A glutamate near the start of a helix is the most distinctive residue of this site, because both antibody chains converge on it. It belongs to an Asp23/Gls24 family envelope stress response protein from Actinomycetes, and the binder is an antibody Fv. Nothing here is measured: every structure and every effect on binding is a prediction.

Target: MTGNPEPAGFGELADRIAQAARDCSGVADLAAGPSGNAGTYLPGRIVRGVVLRDTEVEIHVVARYGPPLPEVAAQVQRAVAPLVPGGAVHVAIDDIVDDTVDDTVDDTATPEPSPRADPG

Starting heavy and light variable domains: VH: EVQLVQSGAEVKKPGASVKVSCKASGYIGLFDRMYWVRQAPGQGLEWIGEIFPGTGGTNFNEKFKSRATLTVDTSTSTAYLELSSLRSEDTAVYYCARLDDRDYWGQGTLVTVSS VL: DIQMTQSPSSLSASVGDRVTITCKASQNINKFLAWFQQKPGKAPKGLIRSASTLESGVPSRFSGSGSGTDFTLTISSLQPEDFATYYCQQSNSAPRTFGQGTKVEIK

A model of the two together, with the target as the first chain:
């Protein structure tokens, strides 16, 4: 029986990047990417939407309806760049949501179409 | 398991430079980071900066940014802190560490700056 | 830079006492707060990461709590080997910063 401790240097960094993205006012949540599997895979868990590659970080988010998508992408880039000095930061906006969700009300509102942003 | 082994104690005069080494067993990944922390006698811990071996990128405490250089030799798994223009208040134990997922600290390197 | 303020700066307690140390951040650091123990002449040792996650091999009498700006380290039943200085550190933003330290003395 082996424990699967988090690999050194990746788990906390991925968590910090995800949190920095979530803290952006234009971001509703992290997203799983077009194929549904974008994330940092760790022993016993995944940090969804954060992909660490060589010297690059790819971040997949769901944007809040309202702000222009290039502004949301730029917001995320500014928040994440200090966490990976010298690394490129790519933001993908996978979807847009309207945050008027009510716990007790039927949500029949038709959301606006989901434009894509590639701040790349 | 990671061990961090640092170079030996140094005695320097004001105005000189010092270069402290930190050899890691089991060097890990492009996004593993190496941190440098110091502790003056009787004082608390002070973060100096960090280096990302894969990108070469660094973040510094502003206090040290003009005088500190962080490098890594990936072929030897050795990180270096060079601190220039030394002053008596730079007398401290200097630690290398990895502080992200699991805590690994070097044994410390005493640098004494005296005339 | 995020300032980390610990309280108290020192305390004395008896073996078996519950000890509580607080750490306040000058701005939101989410849960990216670690606690370290340091004994004289030794390198610091990590106790808790991410506010409440106990490091491997650390006795269960140590616990951490908090989020945002206010954090607490608790030693539920102080032991003679817990005589040390304790530091908090935030890792939410660069530069990482430490609290001033809390010296715990056993009466």
């Amino acid at each position: 029986m082996t424990g699967n401790p988090e690999p050194a240097g990746f788990g906390e960094l991925a968590d910090r990047i995800a949190q920095a993205a979530r803290d952006c006012s234009g971001v509703a949540d992290l997203a799983a990417g077009p194929s549904g599997n974008a994330g940092t895979y760790l022993p016993g868990r995944i940090v969804r939407g954060v992909v660490l590659r060589d010297t690059e970080v790819e971040i997949h988010v769901v944007a809040r309806y309202g702000p222009p998508l290039p502004e949301v992408a730029a917001q995320v880039q500014r928040a994440v760049a200090p966490l990976v000095p010298g690394g490129a930061v790519h933001v993908a906006i996978d979807d847009i949501v309207d945050d008027t969700v009510d716990d007790t009300v039927d949500d029949t509102a038709t959301p606006e179409p989901s434009p894509r942003a590639d701040p790349g | 398991e990671v061990q961090l082994v640092q170079s030996g104690a140094e005695v320097k005069k004001p105005g000189a430079s010092v270069k402290v080494s930190c050899k890691a067993s089991g060097y890990i990944g492009l996004f593993d980071r190496m941190y440098w922390v110091r502790q003056a006698p009787g004082q608390g811990l002070e973060w100096i900066g960090e280096i990302f071996p894969g990108t070469g990128g660094t973040n510094f405490n502003e206090k040290f940014k003009s005088r500190a250089t962080l490098t890594v030799d990936t072929s030897t798994s050795t990180a270096y802190l060079e601190l220039s223009s030394l002053r008596s208040e730079d007398t401290a134990v200097y630690y290398c560490a990895r502080l992200d997922d699991r805590d690994y600290w070097g044994q410390g390197t005493l640098v004494t700056v005296s005339s | 830079d995020i300032q980390m303020t610990q309280s108290p700066s020192s305390l004395s307690a008896s073996v078996g006492d519950r000890v509580t140390i607080t750490c306040k951040a000058s701005q939101n650091i989410n849960k990216f707060l670690a606690w370290f123990q340091q004994k004289p002449g030794k390198a610091p040792k990590g106790l808790i990461r991410s506010a409440s996650t106990l490091e491997s091999g650390v006795p269960s009498r140590f616990s951490g709590s908090g989020s945002g700006t206010d954090f607490t380290l608790t030693i539920s039943s102080l032991q003679p080997e817990d005589f040390a200085t304790y530091y908090c550190q935030q890792s939410n933003s660069a530069p990482r910063t430490f609290g001033q330290g809390t010296k715990v003395e056993i009466k």

Numbering runs sequentially along each chain, without an antibody numbering scheme. The glutamate is target E12, which shares its helix with L13, D15, R16, Q19 and D23. The target's loop from E6 to F10 leads into that helix, and nearby lie a strand and turn from L52 to V57 and a stretch from P82 to G87.

The first variant is heavy F31V/D101W. Heavy F31, in CDR-H1, rests against target F10, L13 and residues from L52 to V57. Heavy D101, in CDR-H3, touches target P7 and hydrogen-bonds to the backbone from F10 to E12. The variant is predicted to bind far worse than the start, and no reliable pose emerges. Valine probably fills too little of the space the ring occupies, while tryptophan cannot accept backbone hydrogen bonds as a carboxylate does. Either change could be responsible.

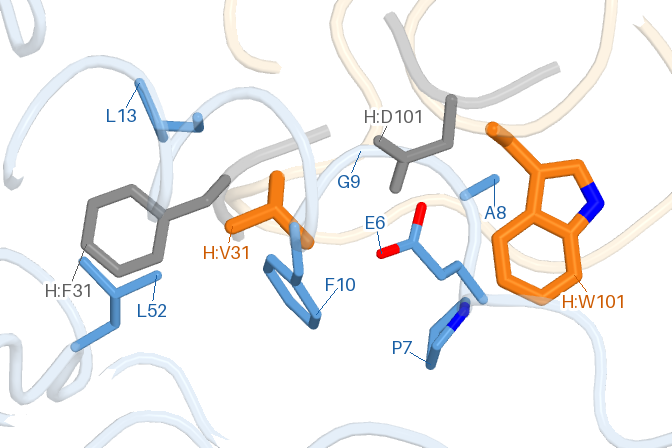
Heavy F31V/D101W overlaid on the earlier pose near target P7, F10, L13 and L52, with old side chains gray, new ones orange and target residues blue. Throughout, dashed lines are the polar contacts of just the one model drawn; a bond that most other predictions lack is treated as absent in the text.

Heavy I28T changes a CDR-H1 residue that has no consistent contact with the target. Predicted affinity is about the same, so the start remains the running best. Threonine makes no lasting contact either, which suggests that the interface is indifferent to this swap.

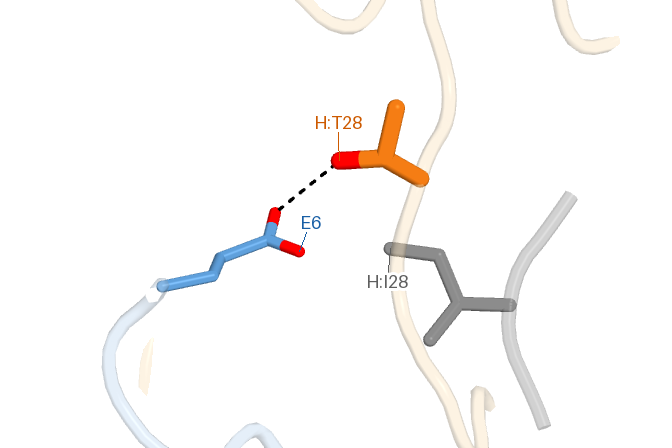
Heavy I28T, with target E6 nearby.

In heavy D32Y/D100R, the CDR-H1 aspartate only grazes target G9 and F10, while the CDR-H3 aspartate lies against target E12 despite their shared charge. This variant ranks far worse and cannot be placed on the target with confidence. An arginine facing a glutamate looks attractive on paper, but both new side chains are much larger and may crowd the loop entering the helix. The pairing hides how much each matters.

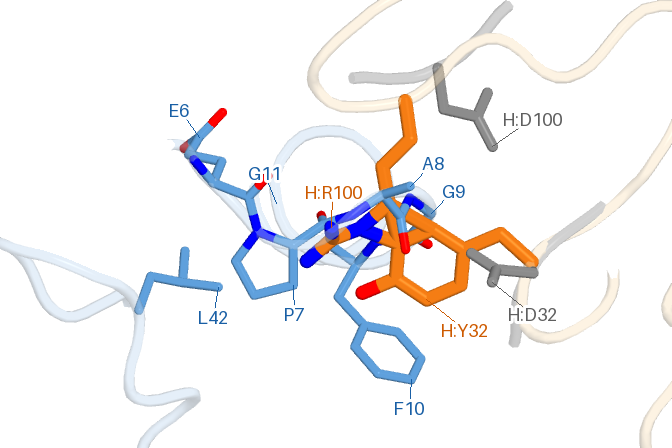
Heavy D32Y/D100R overlaid on the earlier pose beside the target stretch from E6 to G11.

Next is heavy L30P/L99V. Heavy L30, in CDR-H1, leans on target D54, and heavy L99, in CDR-H3, just brushes target E12. The pair is predicted to bind better and becomes the running best. Proline keeps the contact with target D54, while valine has no regular partner on the target. Proline might stiffen CDR-H1 in a useful shape, or the shorter valine might leave more room around E12, but the contacts do not settle it.

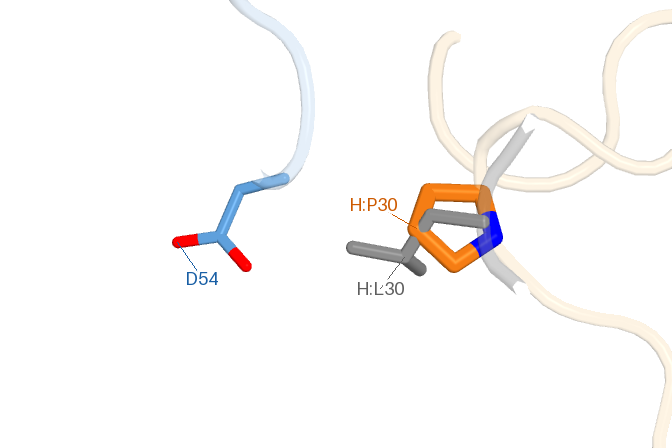
Heavy L30P next to target D54.

Heavy I28T is then tried on this new background, where the isoleucine still has no stable target contact. The ranking hardly moves, and the mutation is left out. Threonine again stays clear of the target. A salt bridge between heavy R33 and target E12, present in the running best, disappears with no evident cost.

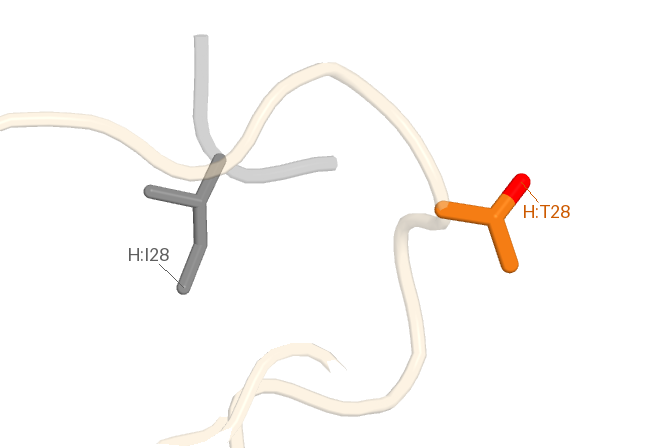
Heavy I28T, with no target residue close enough to be drawn.

Heavy T58L/D101Q alters a CDR-H2 threonine that skims target P85, along with the aspartate that now hydrogen-bonds to the backbone of target G11 and E12. Predicted affinity is far lower. Leucine only skims P85 in turn. Glutamine trades the aspartate's bonds for a backbone-to-backbone bond with target G9, and heavy D100 loses its packing against E12.

The first turn of a helix exposes backbone NH groups and carries a partial positive charge, which suits a short, negative side chain. Losing that match is a plausible cause both here and with heavy D101W, although neither mutation is tested alone.

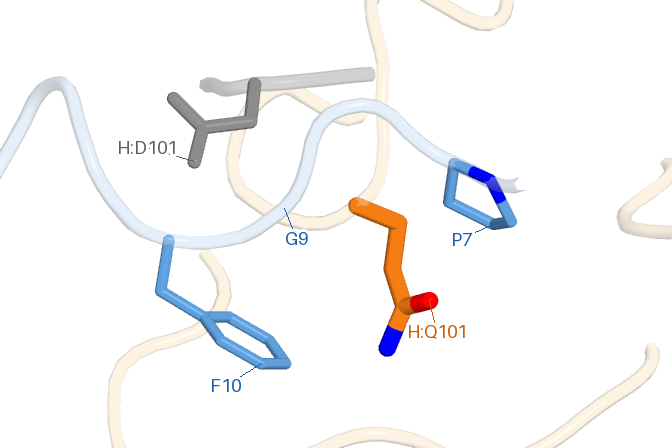
Heavy D101Q near target P7, G9 and F10.

Heavy T55P/G57M puts both mutations in CDR-H2. Heavy T55 sits against target T55 and G86 and hydrogen-bonds to the backbone of target P85, which heavy G57 touches lightly. The variant ranks far worse than the running best, with no dependable pose. Proline has no hydrogen-bond donor, and methionine adds bulk where glycine may permit a tight turn, so either could disrupt the loop's fit.

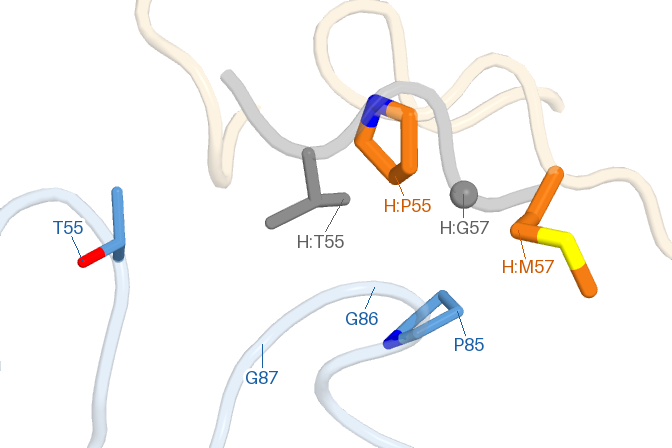
Heavy T55P/G57M beside target T55, P85, G86 and G87.

Light P95S replaces a CDR-L3 proline that makes no sustained contact with the target. Predicted affinity is higher, and this becomes the running best. The serine does not engage the target either, but other light-chain residues gain contacts. Light A94 settles against target P82, the backbone of light S93 hydrogen-bonds to target R16, and light N30 hydrogen-bonds to target D23. The effect appears indirect: removing the proline probably lets CDR-L3 adjust to the surface.

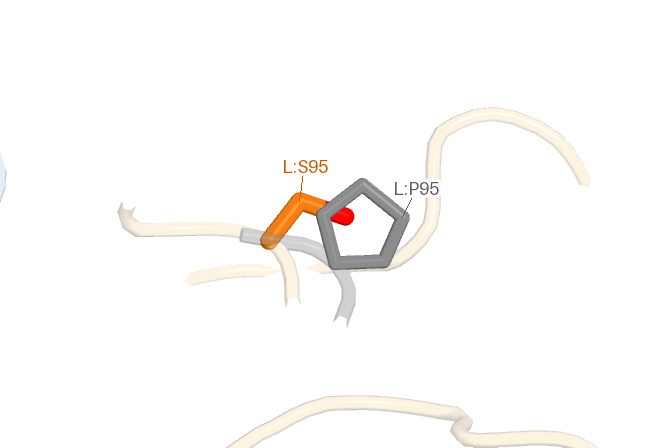
Light P95S, with no target residue within drawing range.

Heavy Y27N/R102S changes one residue in CDR-H1 and one in CDR-H3, neither in persistent contact with the target. The variant is predicted to bind about as well as the running best and is not carried forward. Neither new side chain finds a partner, consistent with both positions being peripheral in this pose.

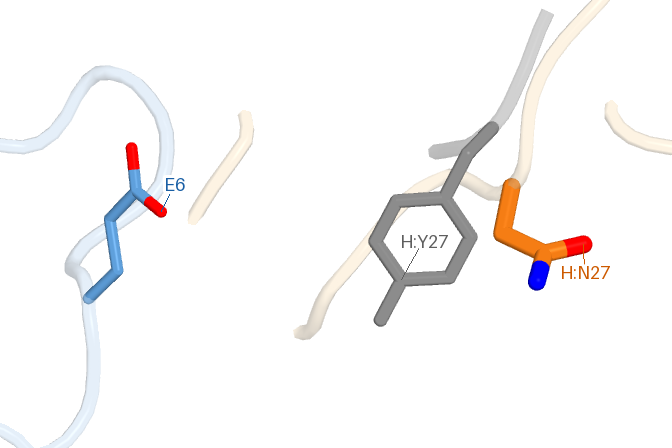
Heavy Y27N in the vicinity of target E6.

Heavy I28T/R33A combines the swap at the non-contacting isoleucine with removal of a well-connected CDR-H1 arginine. Heavy R33 forms a salt bridge with target E12, hydrogen-bonds to the backbone of G9 and lies against L13, but it also sits near the positive target R16. The variant ranks better, and both mutations join the running best.

Neither new residue holds a contact of its own. Instead, heavy F52 gains target L13 while giving up V84, heavy N59 packs against target P85, and heavy D100 bonds to the backbone of target G11. Since I28T alone is neutral on earlier backgrounds, R33A is the likelier cause. Removing the arginine may relieve repulsion from R16 and let its neighbors close in, outweighing the lost salt bridge.

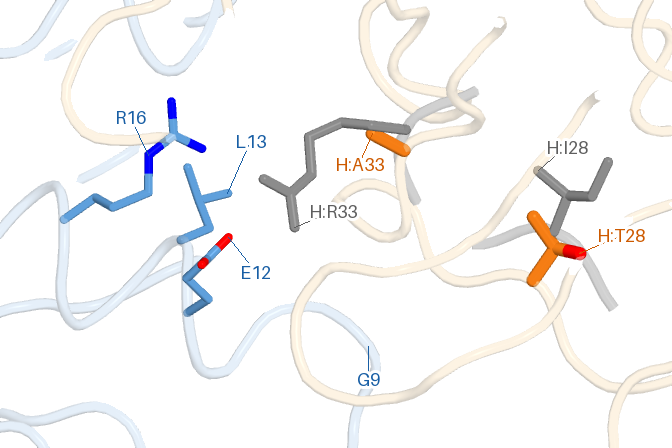
Heavy I28T/R33A with target G9, E12, L13 and R16.

The next variant pairs heavy Y104F with light N92Q. The CDR-H3 tyrosine hydrogen-bonds to target E6, and the CDR-L3 asparagine has only glancing contact with target R16 and L83. Predicted affinity is essentially unchanged, so neither is kept. Phenylalanine loses the bond to E6, glutamine adds a faint touch on target D23, and light S91 now packs against R16. The E6 bond may be worth little, or the small gains may offset its loss.

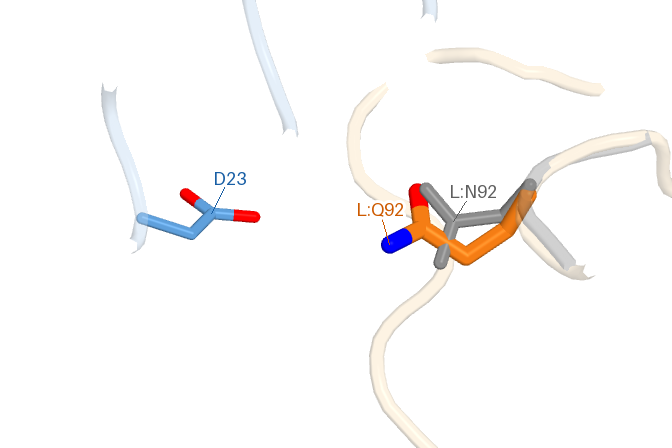
Light N92Q near target D23.

Heavy F52L changes the CDR-H2 ring that now lies against target L13 and P85. It ranks level with the running best, which keeps its phenylalanine. Leucine holds on to P85 and exchanges L13 for V84, while the bond from heavy Y104 to target E6 drops out. This patch seems to accept a sizable hydrophobic side chain whether or not it is aromatic.

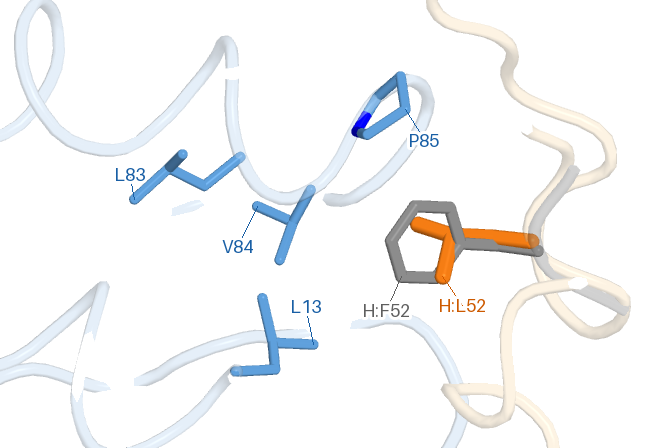
Heavy F52L among target L13, L83, V84 and P85.

Heavy D100V comes together with light A94K. Heavy D100 remains near the negative target E12, but by now it hydrogen-bonds to the target backbone from F10 through L13. Light A94 rests on target P82. The variant is predicted to bind worse and is set aside.

Valine makes only weak contact with target A8 to F10, heavy D101 lets go of target G11, and heavy F52 loses target L13. Lysine preserves the P82 contact, and a new salt bridge joins light K31 to target D15. The likeliest reading is that the aspartate's backbone bonds outweigh its repulsion from E12, which also fits the variant containing D100R. A cost from the lysine cannot be excluded.

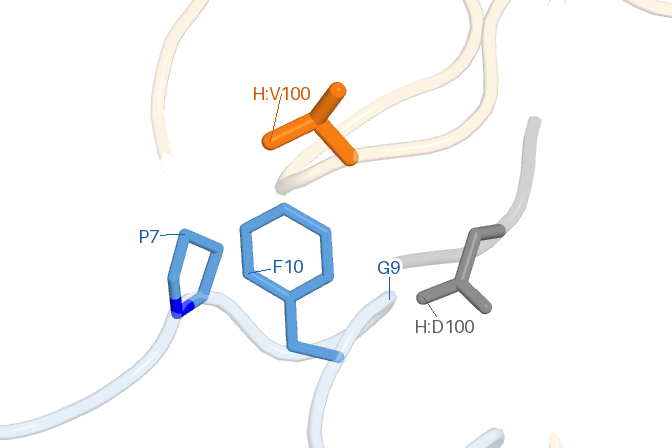
Heavy D100V beside target P7, G9 and F10.

Heavy F52H/N59D changes the ring on target L13 and P85, plus a CDR-H2 asparagine that touches P85 and hydrogen-bonds to the backbone of target P82. Predicted affinity falls steeply, and no convincing pose is found. Histidine is more polar than the phenylalanine or leucine this patch accepts. Aspartate lacks the amide donor that probably serves the P82 carbonyl, and would put negative charge beside it. Either or both may be at fault.

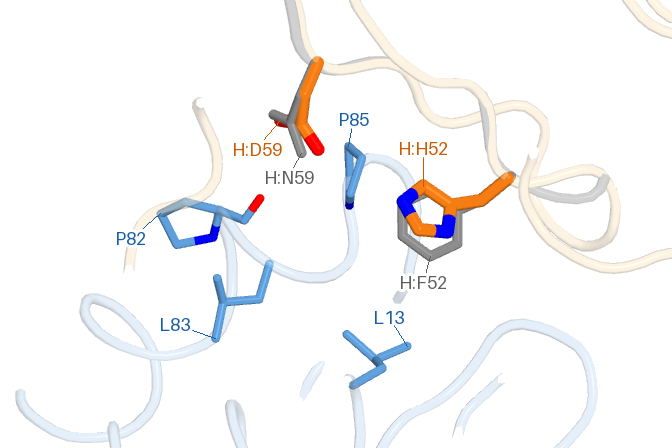
Heavy F52H/N59D overlaid on the earlier pose near target L13, P82, L83 and P85.

The best design overall carries heavy I28T/L30P/R33A/L99V and light P95S. It is predicted to bind far better than the start, with a confidently modelled interface.

Final sequences: VH: EVQLVQSGAEVKKPGASVKVSCKASGYTGPFDAMYWVRQAPGQGLEWIGEIFPGTGGTNFNEKFKSRATLTVDTSTSTAYLELSSLRSEDTAVYYCARVDDRDYWGQGTLVTVSS VL: DIQMTQSPSSLSASVGDRVTITCKASQNINKFLAWFQQKPGKAPKGLIRSASTLESGVPSRFSGSGSGTDFTLTISSLQPEDFATYYCQQSNSASRTFGQGTKVEIK

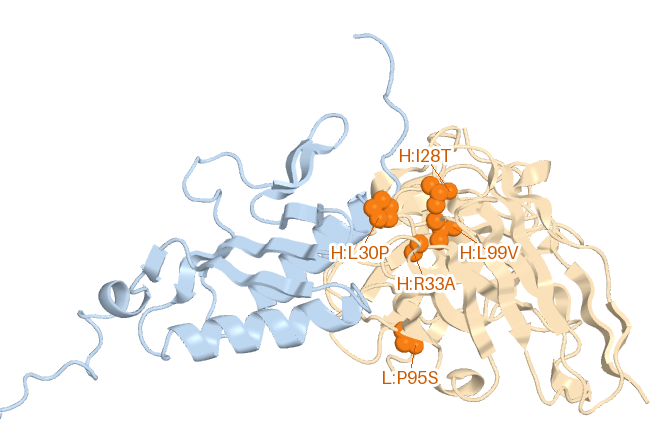
The final complex, with the target pale blue, the binder pale orange and the side chains that differ from the start shown as orange spheres.

For this target, the predictions favor short acidic side chains at heavy 100 and 101, where they meet the backbone at the start of the helix. They favor a large hydrophobe at heavy 31, against target L13, L52, V57 and V84, and phenylalanine or leucine at heavy 52, against target P85. Small polar donors at heavy 55 and 59 suit the backbone at target P85 and P82. Apart from the leucine result, these preferences rest on modelled contacts and paired mutations, so individual contributions remain uncertain.

In the light chain, the modelled interface uses F32 to cover target D15, R16 and Q19, N30 to bond with Q19 and D23, and S91 and R96 to engage E12. Serine is favored over proline at light 95, and alanine probably over arginine at heavy 33. The predictions argue against adding bulk beside the loop entering the helix, making the P85 contact more polar, or giving up backbone hydrogen bonds just to fix an apparent charge mismatch with target E12.